# Mutating a nanobody against a Pseudomonas acyl carrier protein

Target, acyl carrier protein from Pseudomonas: MEDKVLRLIEEAMEADEGTLSVGQPLDWDSIAVVAFMALADEHFGKTLSASRLSNCETVDDVIKLVSE

Starting nanobody, numbered sequentially along the chain: QVQLQESGGGLVQPGGSLRLSCAASGFTDSINMVRWYRQAPGEEREFVAFITWRRGITNYADSVKGRFTISRDNGKNTLYLQMNSLKPEDTAVYFCVALLEGARRSWGQGTQVTVSS

Co-folded model of the target and the binder:
């Protein structure tokens, strides 16, 4: 779960594999947030809130949100 | 490896329509999403639209909503960008990009769209 979420964040941000780490601050725009929402729906069947995702400050915050 | 080839660009009058194609070949099972970008001379690339590979979830930039439609041909590895009500501001080279498993990317070479009288 944790590793899969991290890879999907990298895909959504168009960052290379291994560029992000769990404790790292997230600096992503609305396009990346919406892309992650679409990828999460496709891979986990979860509908995530754009506002909650936009408020995530770290990769770890996103992982917690997906795991709820 | 995934290869992308765009086609369908050309010269069109304002208010006209074009349909761009993005043909994917190679290990297409590794594709998670395809995005369209465009770039005018001297400008940064601008996001246009995306579609997820398996479920076809779409999103559009505000500047093209209601005018452009992205779709995928079932049974083929070809995506389309239907562009209606074209404006001079839509003039650009249009690229498709495949977002691949493992945070890898493959870019097409681009196709020129020119909207002018």
């Amino acid at each position: 779960m944790e590793d899969k979420v991290l890879r999907l964040i990298e895909e959504a941000m168009e960052a290379d594999e291994g560029t992000l780490s769990v404790g790292q601050p997230l600096d992503w725009d609305s396009i990346a947030v919406v892309a992650f929402m679409a990828l999460a729906d496709e891979h986990f069947g979860k509908t995530l809130s754009a506002s909650r995702l936009s408020n995530c400050e770290t990769v770890d915050d996103v992982i917690k949100l997906v795991s709820e | 490896q995934v290869q992308l080839q765009e086609s369908g660009g050309g010269l069109v009058q304002p208010g006209g329509s074009l349909r761009l194609s993005c043909a994917a070949s190679g290990f297409t099972d590794s594709i998670n999403m395809v995005r369209w970008y465009r770039q005018a001379p001297g400008e940064e690339r601008e996001f246009v639209a995306f579609i997820t590979w398996r479920r076809g979830i779409t999103n559009y930039a505000d500047s093209v909503k209601g005018r452009f439609t992205i779709s995928r041909d079932n049974g083929k590895n070809t995506l389309y960008l239907q562009m209606n009500s074209l404006k001079p501001e839509d003039t650009a080279v249009y690229f498709c990009v495949a977002l691949l498993e493992g945070a890898r990317r493959s870019w097409g070479q681009g196709t020129q769209v020119t909207v002018s009288s």

All structures and binding outcomes here are computer predictions, and none was measured.

1. T52N was expected to reduce affinity sharply relative to the starting design, the initial incumbent. In the binder's CDR2, Thr52 had packed against Ala38 and hydrogen-bonded to Glu42 on a target helix. The candidate could not be placed reliably, so its contacts were unknown. Asparagine can also donate hydrogen bonds, but its longer, unbranched shape may have fitted poorly.

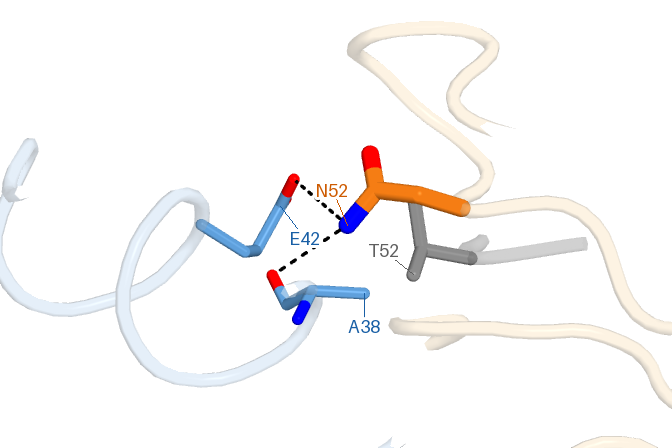
T52N beside target Ala38 and Glu42, with the old side chain in gray, the new one in orange and target residues in blue. Only one of the repeated predictions is pictured each time, with dashes for its possible hydrogen bonds; some don't hold up in repeat predictions, and the text doesn't count them.

2. F50T+R54N was computed to be highly unfavorable. In CDR2, Phe50 had covered the target's Val34, Ala35 and Ala38, while Arg54 had formed a salt bridge with target Glu42. No dependable binding mode emerged. Losing either the aromatic ring or the positive charge could have been responsible.

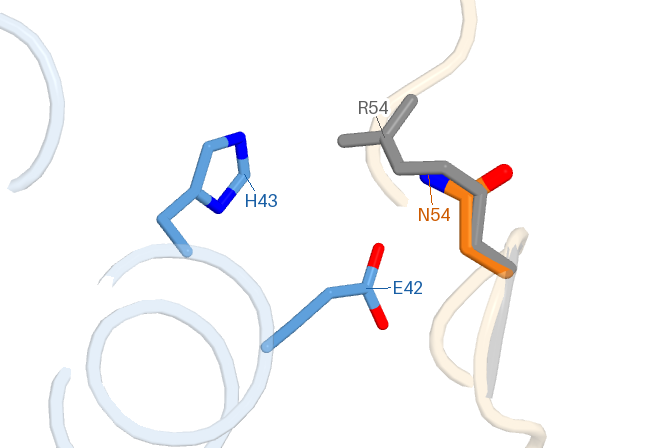
R54N near target Glu42 and His43, with the variant laid onto the earlier design's pose.

3. With R55K+L99S, predicted affinity increased greatly. Lys55 in CDR2 preserved arginine's salt bridge to target Asp41 and its backbone-mediated hydrogen bonds with Asp41 and Glu42, and it added packing against Asp41. In CDR3, Leu99 had rested on target Glu14, whereas Ser99 only grazed target Glu11. The binder's Asn32 and Arg35 also gained contacts with Glu11, and its Thr52 packed against Glu42. A smaller, polar residue at 99 may have let the binder settle closer, although neither mutation was tested alone. This candidate became the incumbent.

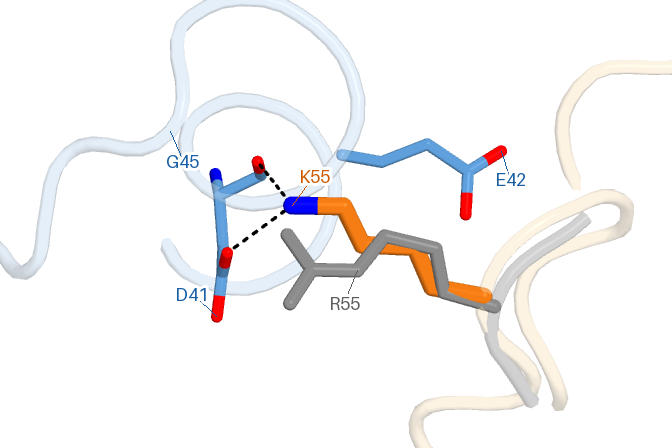
R55K with target Asp41, Glu42 and Gly45.

4. L100F underperformed the incumbent in silico and was dropped. Leucine and phenylalanine at this CDR3 position both merely brushed target Glu11. The binder's Ser99 gained packing against Glu11, but its Thr52 lost packing against Glu42 and its Arg105 lost a hydrogen bond to the backbone of target Ala15. The cost therefore appeared to be indirect.

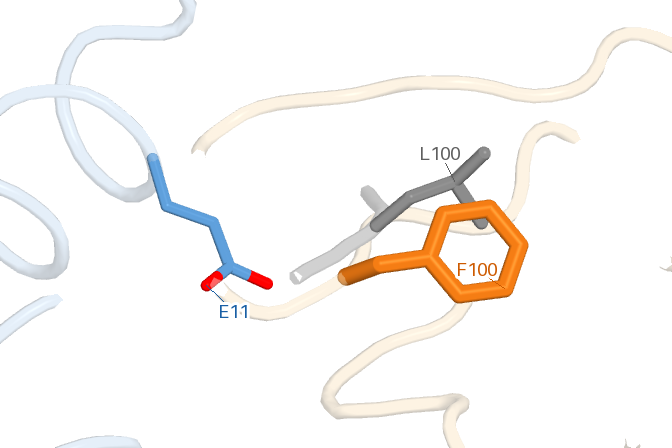
L100F next to target Glu11.

5. N32L made the modelled interaction much weaker. Asn32 in CDR1 had hydrogen-bonded to and packed against the target's Glu11 and His43, linking two helices. Leucine, with no polar side-chain atoms, hardly reached either. The binder's Arg35 and Arg105 gained salt bridges to Glu11, but Arg35 lost its bond to the target's Ala12 backbone, and binder Glu101 separated from target Lys4. Position 32 seemed to need hydrogen-bonding capacity.

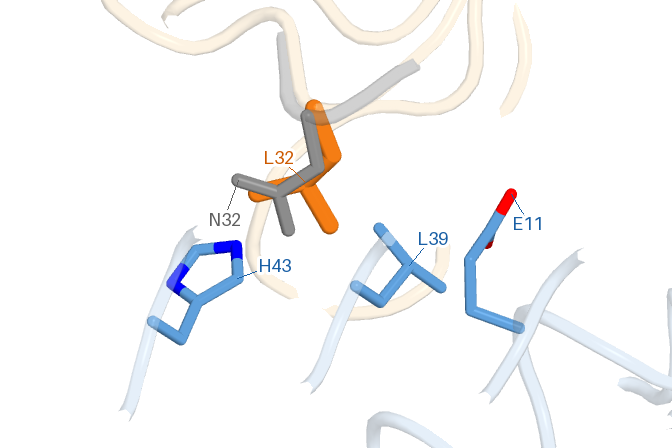
N32L among target Glu11, Leu39 and His43.

6. V97A left predicted affinity essentially unchanged, and the incumbent was retained. Val97, at the base of CDR3, had only skimmed target Glu14, and alanine made no persistent contact. The binder's Arg105 again lost its bond to the Ala15 backbone, which suggested that this bond was dispensable.

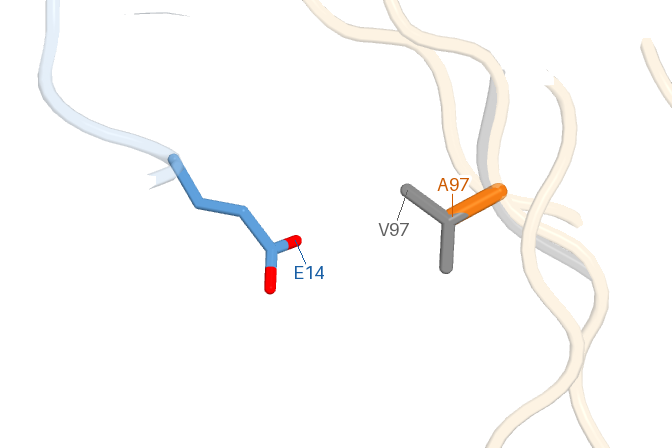
V97A near target Glu14.

7. N32S+T52S was expected to reduce affinity and was rejected. The binder's Ser32 kept the hydrogen bond to target Glu11 but lost asparagine's packing and its bond to His43. Ser52 still bonded to target Glu42 but, lacking threonine's methyl group, no longer packed against Ala38 or Glu42. Binder Phe50 also slipped off Ala38, and the salt bridge between binder Glu101 and target Lys4 disappeared. Shortening both side chains may have loosened the fit.

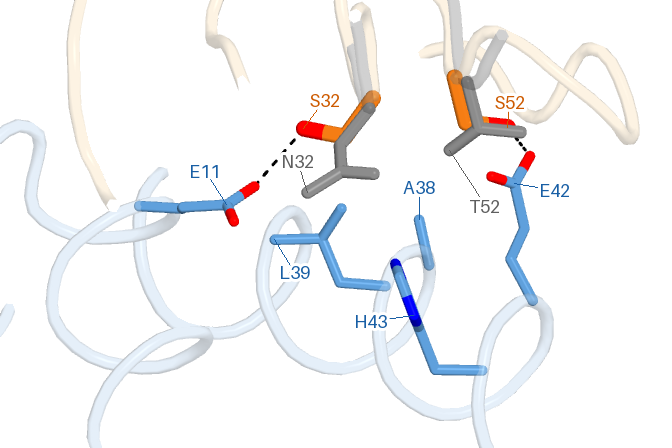
N32S+T52S with target Glu11, Ala38, Leu39, Glu42 and His43.

8. For S99N+R105L, predicted affinity decreased steeply. Asn99 gained a hydrogen bond to the backbone of target Glu11. However, Arg105 in CDR3 had gripped an acidic target loop, bonding to the backbone of Glu14 and Ala15, packing on Glu14 and forming a salt bridge with Asp16. Leucine kept only a glancing contact with Glu14, making arginine's removal the likelier cause.

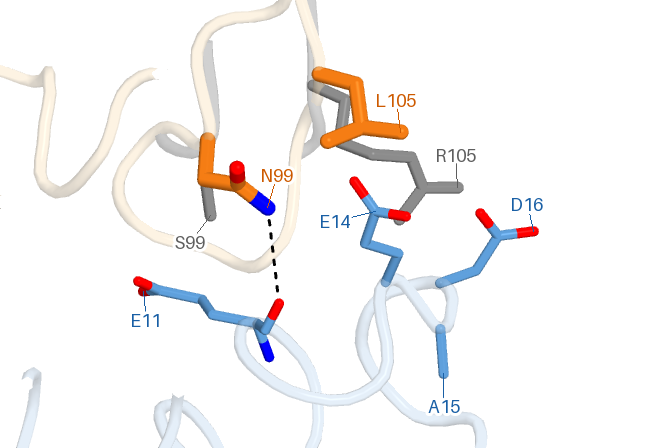
S99N+R105L with target Glu11, Glu14, Ala15 and Asp16.

9. N32S+E101Q outperformed the incumbent in silico and replaced it. This time the binder's Ser32 hydrogen-bonded to both Glu11 and His43 of the target, though without asparagine's packing. In CDR3, Gln101 gave up glutamate's salt bridge to target Lys4 and lay loosely beside Glu11. Removing a negative charge near so acidic a surface may have outweighed that loss, but the two contributions could not be separated.

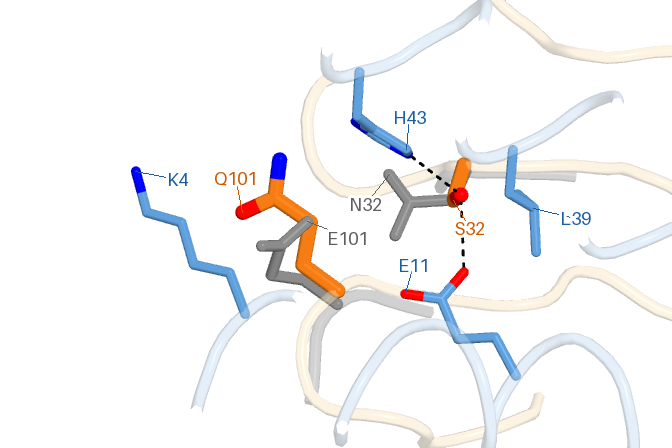
N32S+E101Q with target Lys4, Glu11, Leu39 and His43.

10. R35H+K55I was computed to be strongly unfavorable, and no trustworthy pose was obtained. Arg35 in CDR1 had formed a salt bridge with target Glu14 and bonded to the backbone of Glu11 and Ala12, while binder Lys55 had paired with target Asp41. Histidine is shorter than arginine and mostly neutral, and isoleucine is nonpolar, so the candidate probably lost charge pairing in both regions.

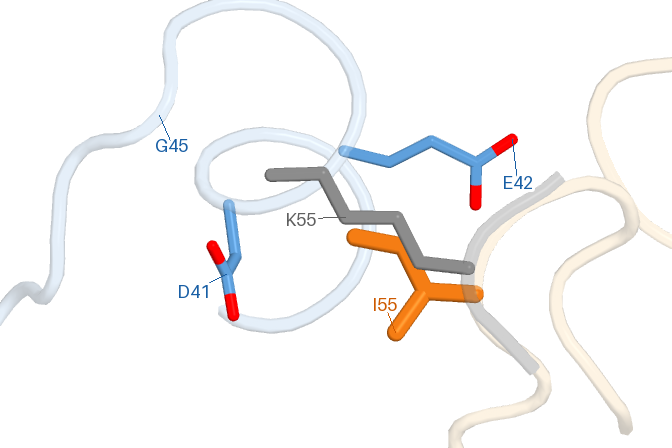
K55I beside target Asp41, Glu42 and Gly45.

11. K55G alone greatly weakened the modelled interaction. Glycine retained the backbone hydrogen bond to target Glu42, but all of lysine's packing and its interactions with target Asp41 vanished. The binder's Trp53 and Ser99 also lost hydrogen bonds, to Glu42 and Glu11 respectively. The long, charged side chain apparently anchored CDR2, and glycine's flexibility may have added to the penalty.

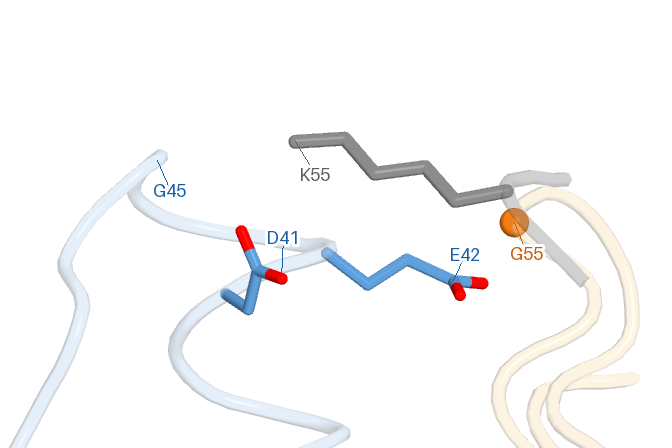
K55G with target Asp41, Glu42 and Gly45.

12. M33L+K55G underperformed by a wide margin in silico. Met33 in CDR1 had packed against the target's Ala35 and Leu39, whereas the branched leucine scarcely reached Ala35. Gly55 again kept only its backbone bond. The binder's Ser32 lost its hydrogen bond to target His43, and its Trp53 and Arg54 lost backbone bonds to Glu42. Because K55G was already costly in the predictions, the share due to M33L remained uncertain.

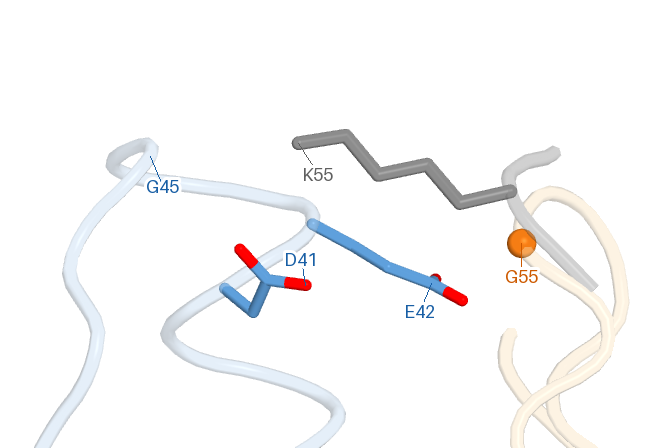
K55G near target Asp41, Glu42 and Gly45.

13. S32H+M33V was expected to reduce affinity substantially. The binder's His32 packed against target Glu11 and His43 but hydrogen-bonded only to Glu11, and Val33 made no lasting contact. CDR2 also lost some contacts with the target's Asp41 and Glu42. Valine was probably too short to replace methionine, although histidine's bulk could also have disturbed the fit.

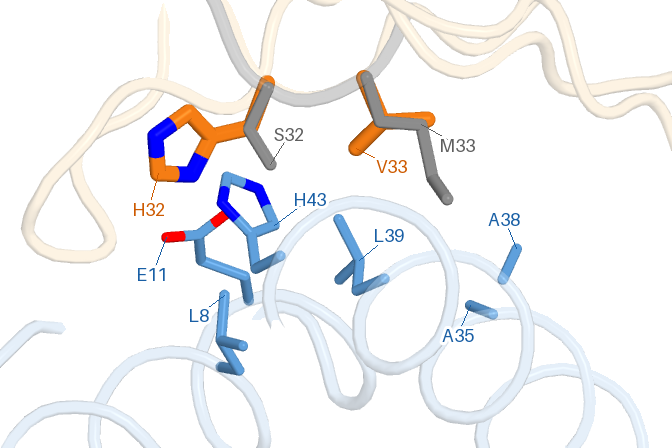
S32H+M33V with target Leu8, Glu11, Ala35, Ala38, Leu39 and His43.

14. With I57W+A103M, predicted affinity decreased. Trp57 in CDR2 kept isoleucine's packing against target Ala38 and Asp41 and added Met37. Met103 in CDR3 extended alanine's contacts with target Glu10 and Glu17 to Arg7 and Glu11. Yet the binder's Trp53 lost its backbone bond to target Glu42, and its Lys55 stopped packing there. The added bulk may have displaced more useful interactions.

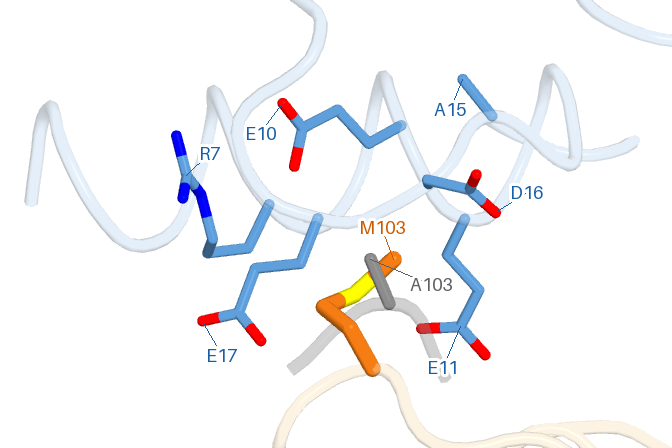
A103M with target Arg7, Glu10, Glu11, Ala15, Asp16 and Glu17.

15. M33E+S99R was computed to be very unfavorable, and its placement on the target was unresolved. The binder's Met33 had occupied the nonpolar patch at target Ala35 and Leu39, and its Ser99 had hydrogen-bonded to target Glu11. Burying glutamate on that patch would be costly, and arginine may have been too large at 99 despite its complementary charge.

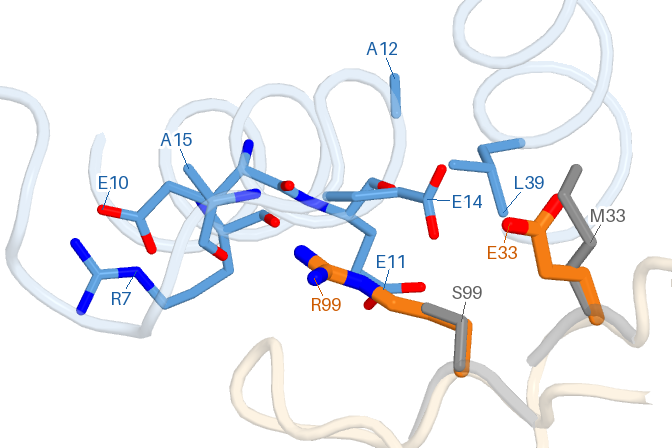
M33E+S99R near target Glu11, Glu14 and Leu39, with the variant laid onto the earlier design's pose.

16. L100F, now tested alongside Ser32 and Gln101, was expected to enhance affinity and became the incumbent. Phe100 itself still made only marginal contact with target Glu11. Its neighbor Ser99 packed against Glu11, while binder Gln101 gained packing against target Leu8 and a backbone hydrogen bond to Glu11. Binder Ala103 left Glu10, and Arg105 lost its bond to Ala15. The ring may have reshaped CDR3, and the contrast with candidate 4 showed that its predicted effect depended on the surrounding sequence.

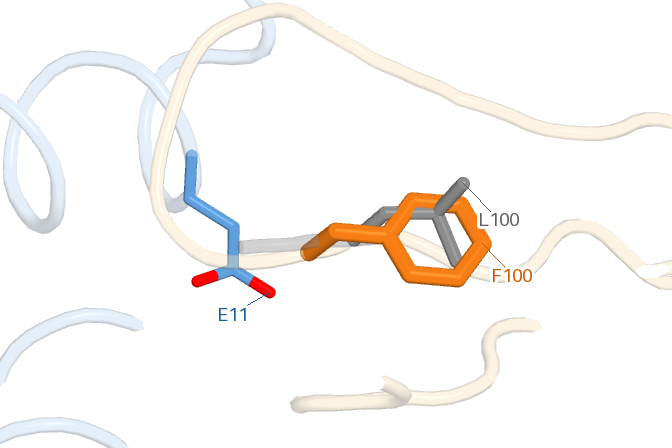
L100F beside target Glu11.

17. Under S99I+G102D, the modelled interaction became far weaker. The binder's Ile99 packed against target Glu11 but could not supply serine's hydrogen bond. Gly102 in CDR3 had made a backbone-to-backbone hydrogen bond with target Arg7, whereas aspartate held no stable contact. Binder Gln101 also lost its contacts with Leu8 and Glu11. The missing hydroxyl, a more restricted backbone or the new negative charge could each have contributed.

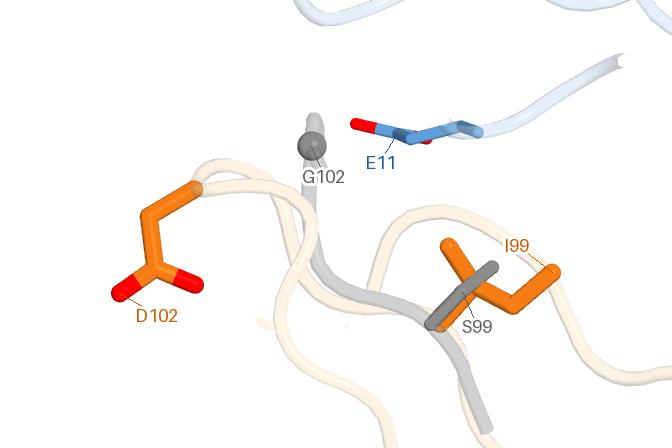
S99I+G102D near target Glu11, with the old binder laid onto the new pose.

18. F50L+G102A lowered predicted affinity markedly. The binder's Leu50 reached only Ala35 of the target's Val34, Ala35 and Ala38 patch. Ala102 lost glycine's bond to target Arg7 and just brushed Glu17, while binder Gln101 again lost its contacts with Leu8 and Glu11. That repeated loss suggested that the loop's shape relied on glycine, though the smaller side chain at 50 may have mattered as much.

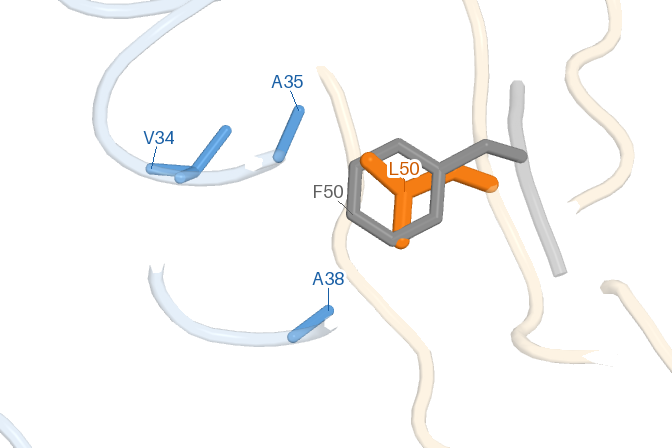
F50L against target Val34, Ala35 and Ala38.

The best design was candidate 16, carrying N32S+R55K+L99S+L100F+E101Q. Its interface was modelled with confidence, and its predicted affinity was far above that of the starting design.

Final sequence: QVQLQESGGGLVQPGGSLRLSCAASGFTDSISMVRWYRQAPGEEREFVAFITWRKGITNYADSVKGRFTISRDNGKNTLYLQMNSLKPEDTAVYFCVASFQGARRSWGQGTQVTVSS

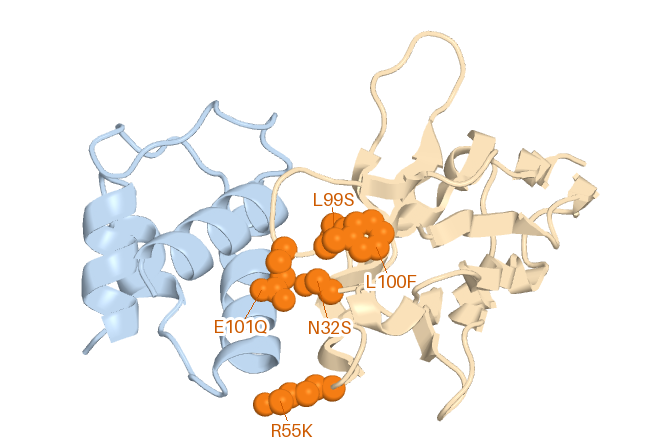
The final complex, with the target in pale blue, the binder in pale orange and side chains that differ from the start as orange spheres.

For this target, the predictions favored a hydrophobic core flanked by polar and positive side chains. The binder's Met33 and Phe50, supported by Phe47 and Ile57, covered the nonpolar helix face running from target Ile31 to Leu39. At the end of that helix, target Asp41 and Glu42 were best served by threonine at binder position 52, lysine at 55 and hydrogen bonds from the CDR2 backbone. The target's acidic loop around Glu14 and Asp16 was held by binder Arg35 and Arg105, assisted by Tyr37. Near target Glu11, the preferred combination was small hydrogen-bonding side chains at binder positions 32 and 99, neutral glutamine at 101 and glycine at 102, with phenylalanine at 100 helping only in that setting.

The predictions disfavored replacing Thr52 with asparagine, making position 32 nonpolar or removing the side chain at 55. On the less direct evidence of paired mutations, they also argued against replacing Arg35 or Arg105, shrinking the hydrophobic core, introducing acidic residues at 33 or 102, and adding bulk at 57 and 103 merely to gain contacts.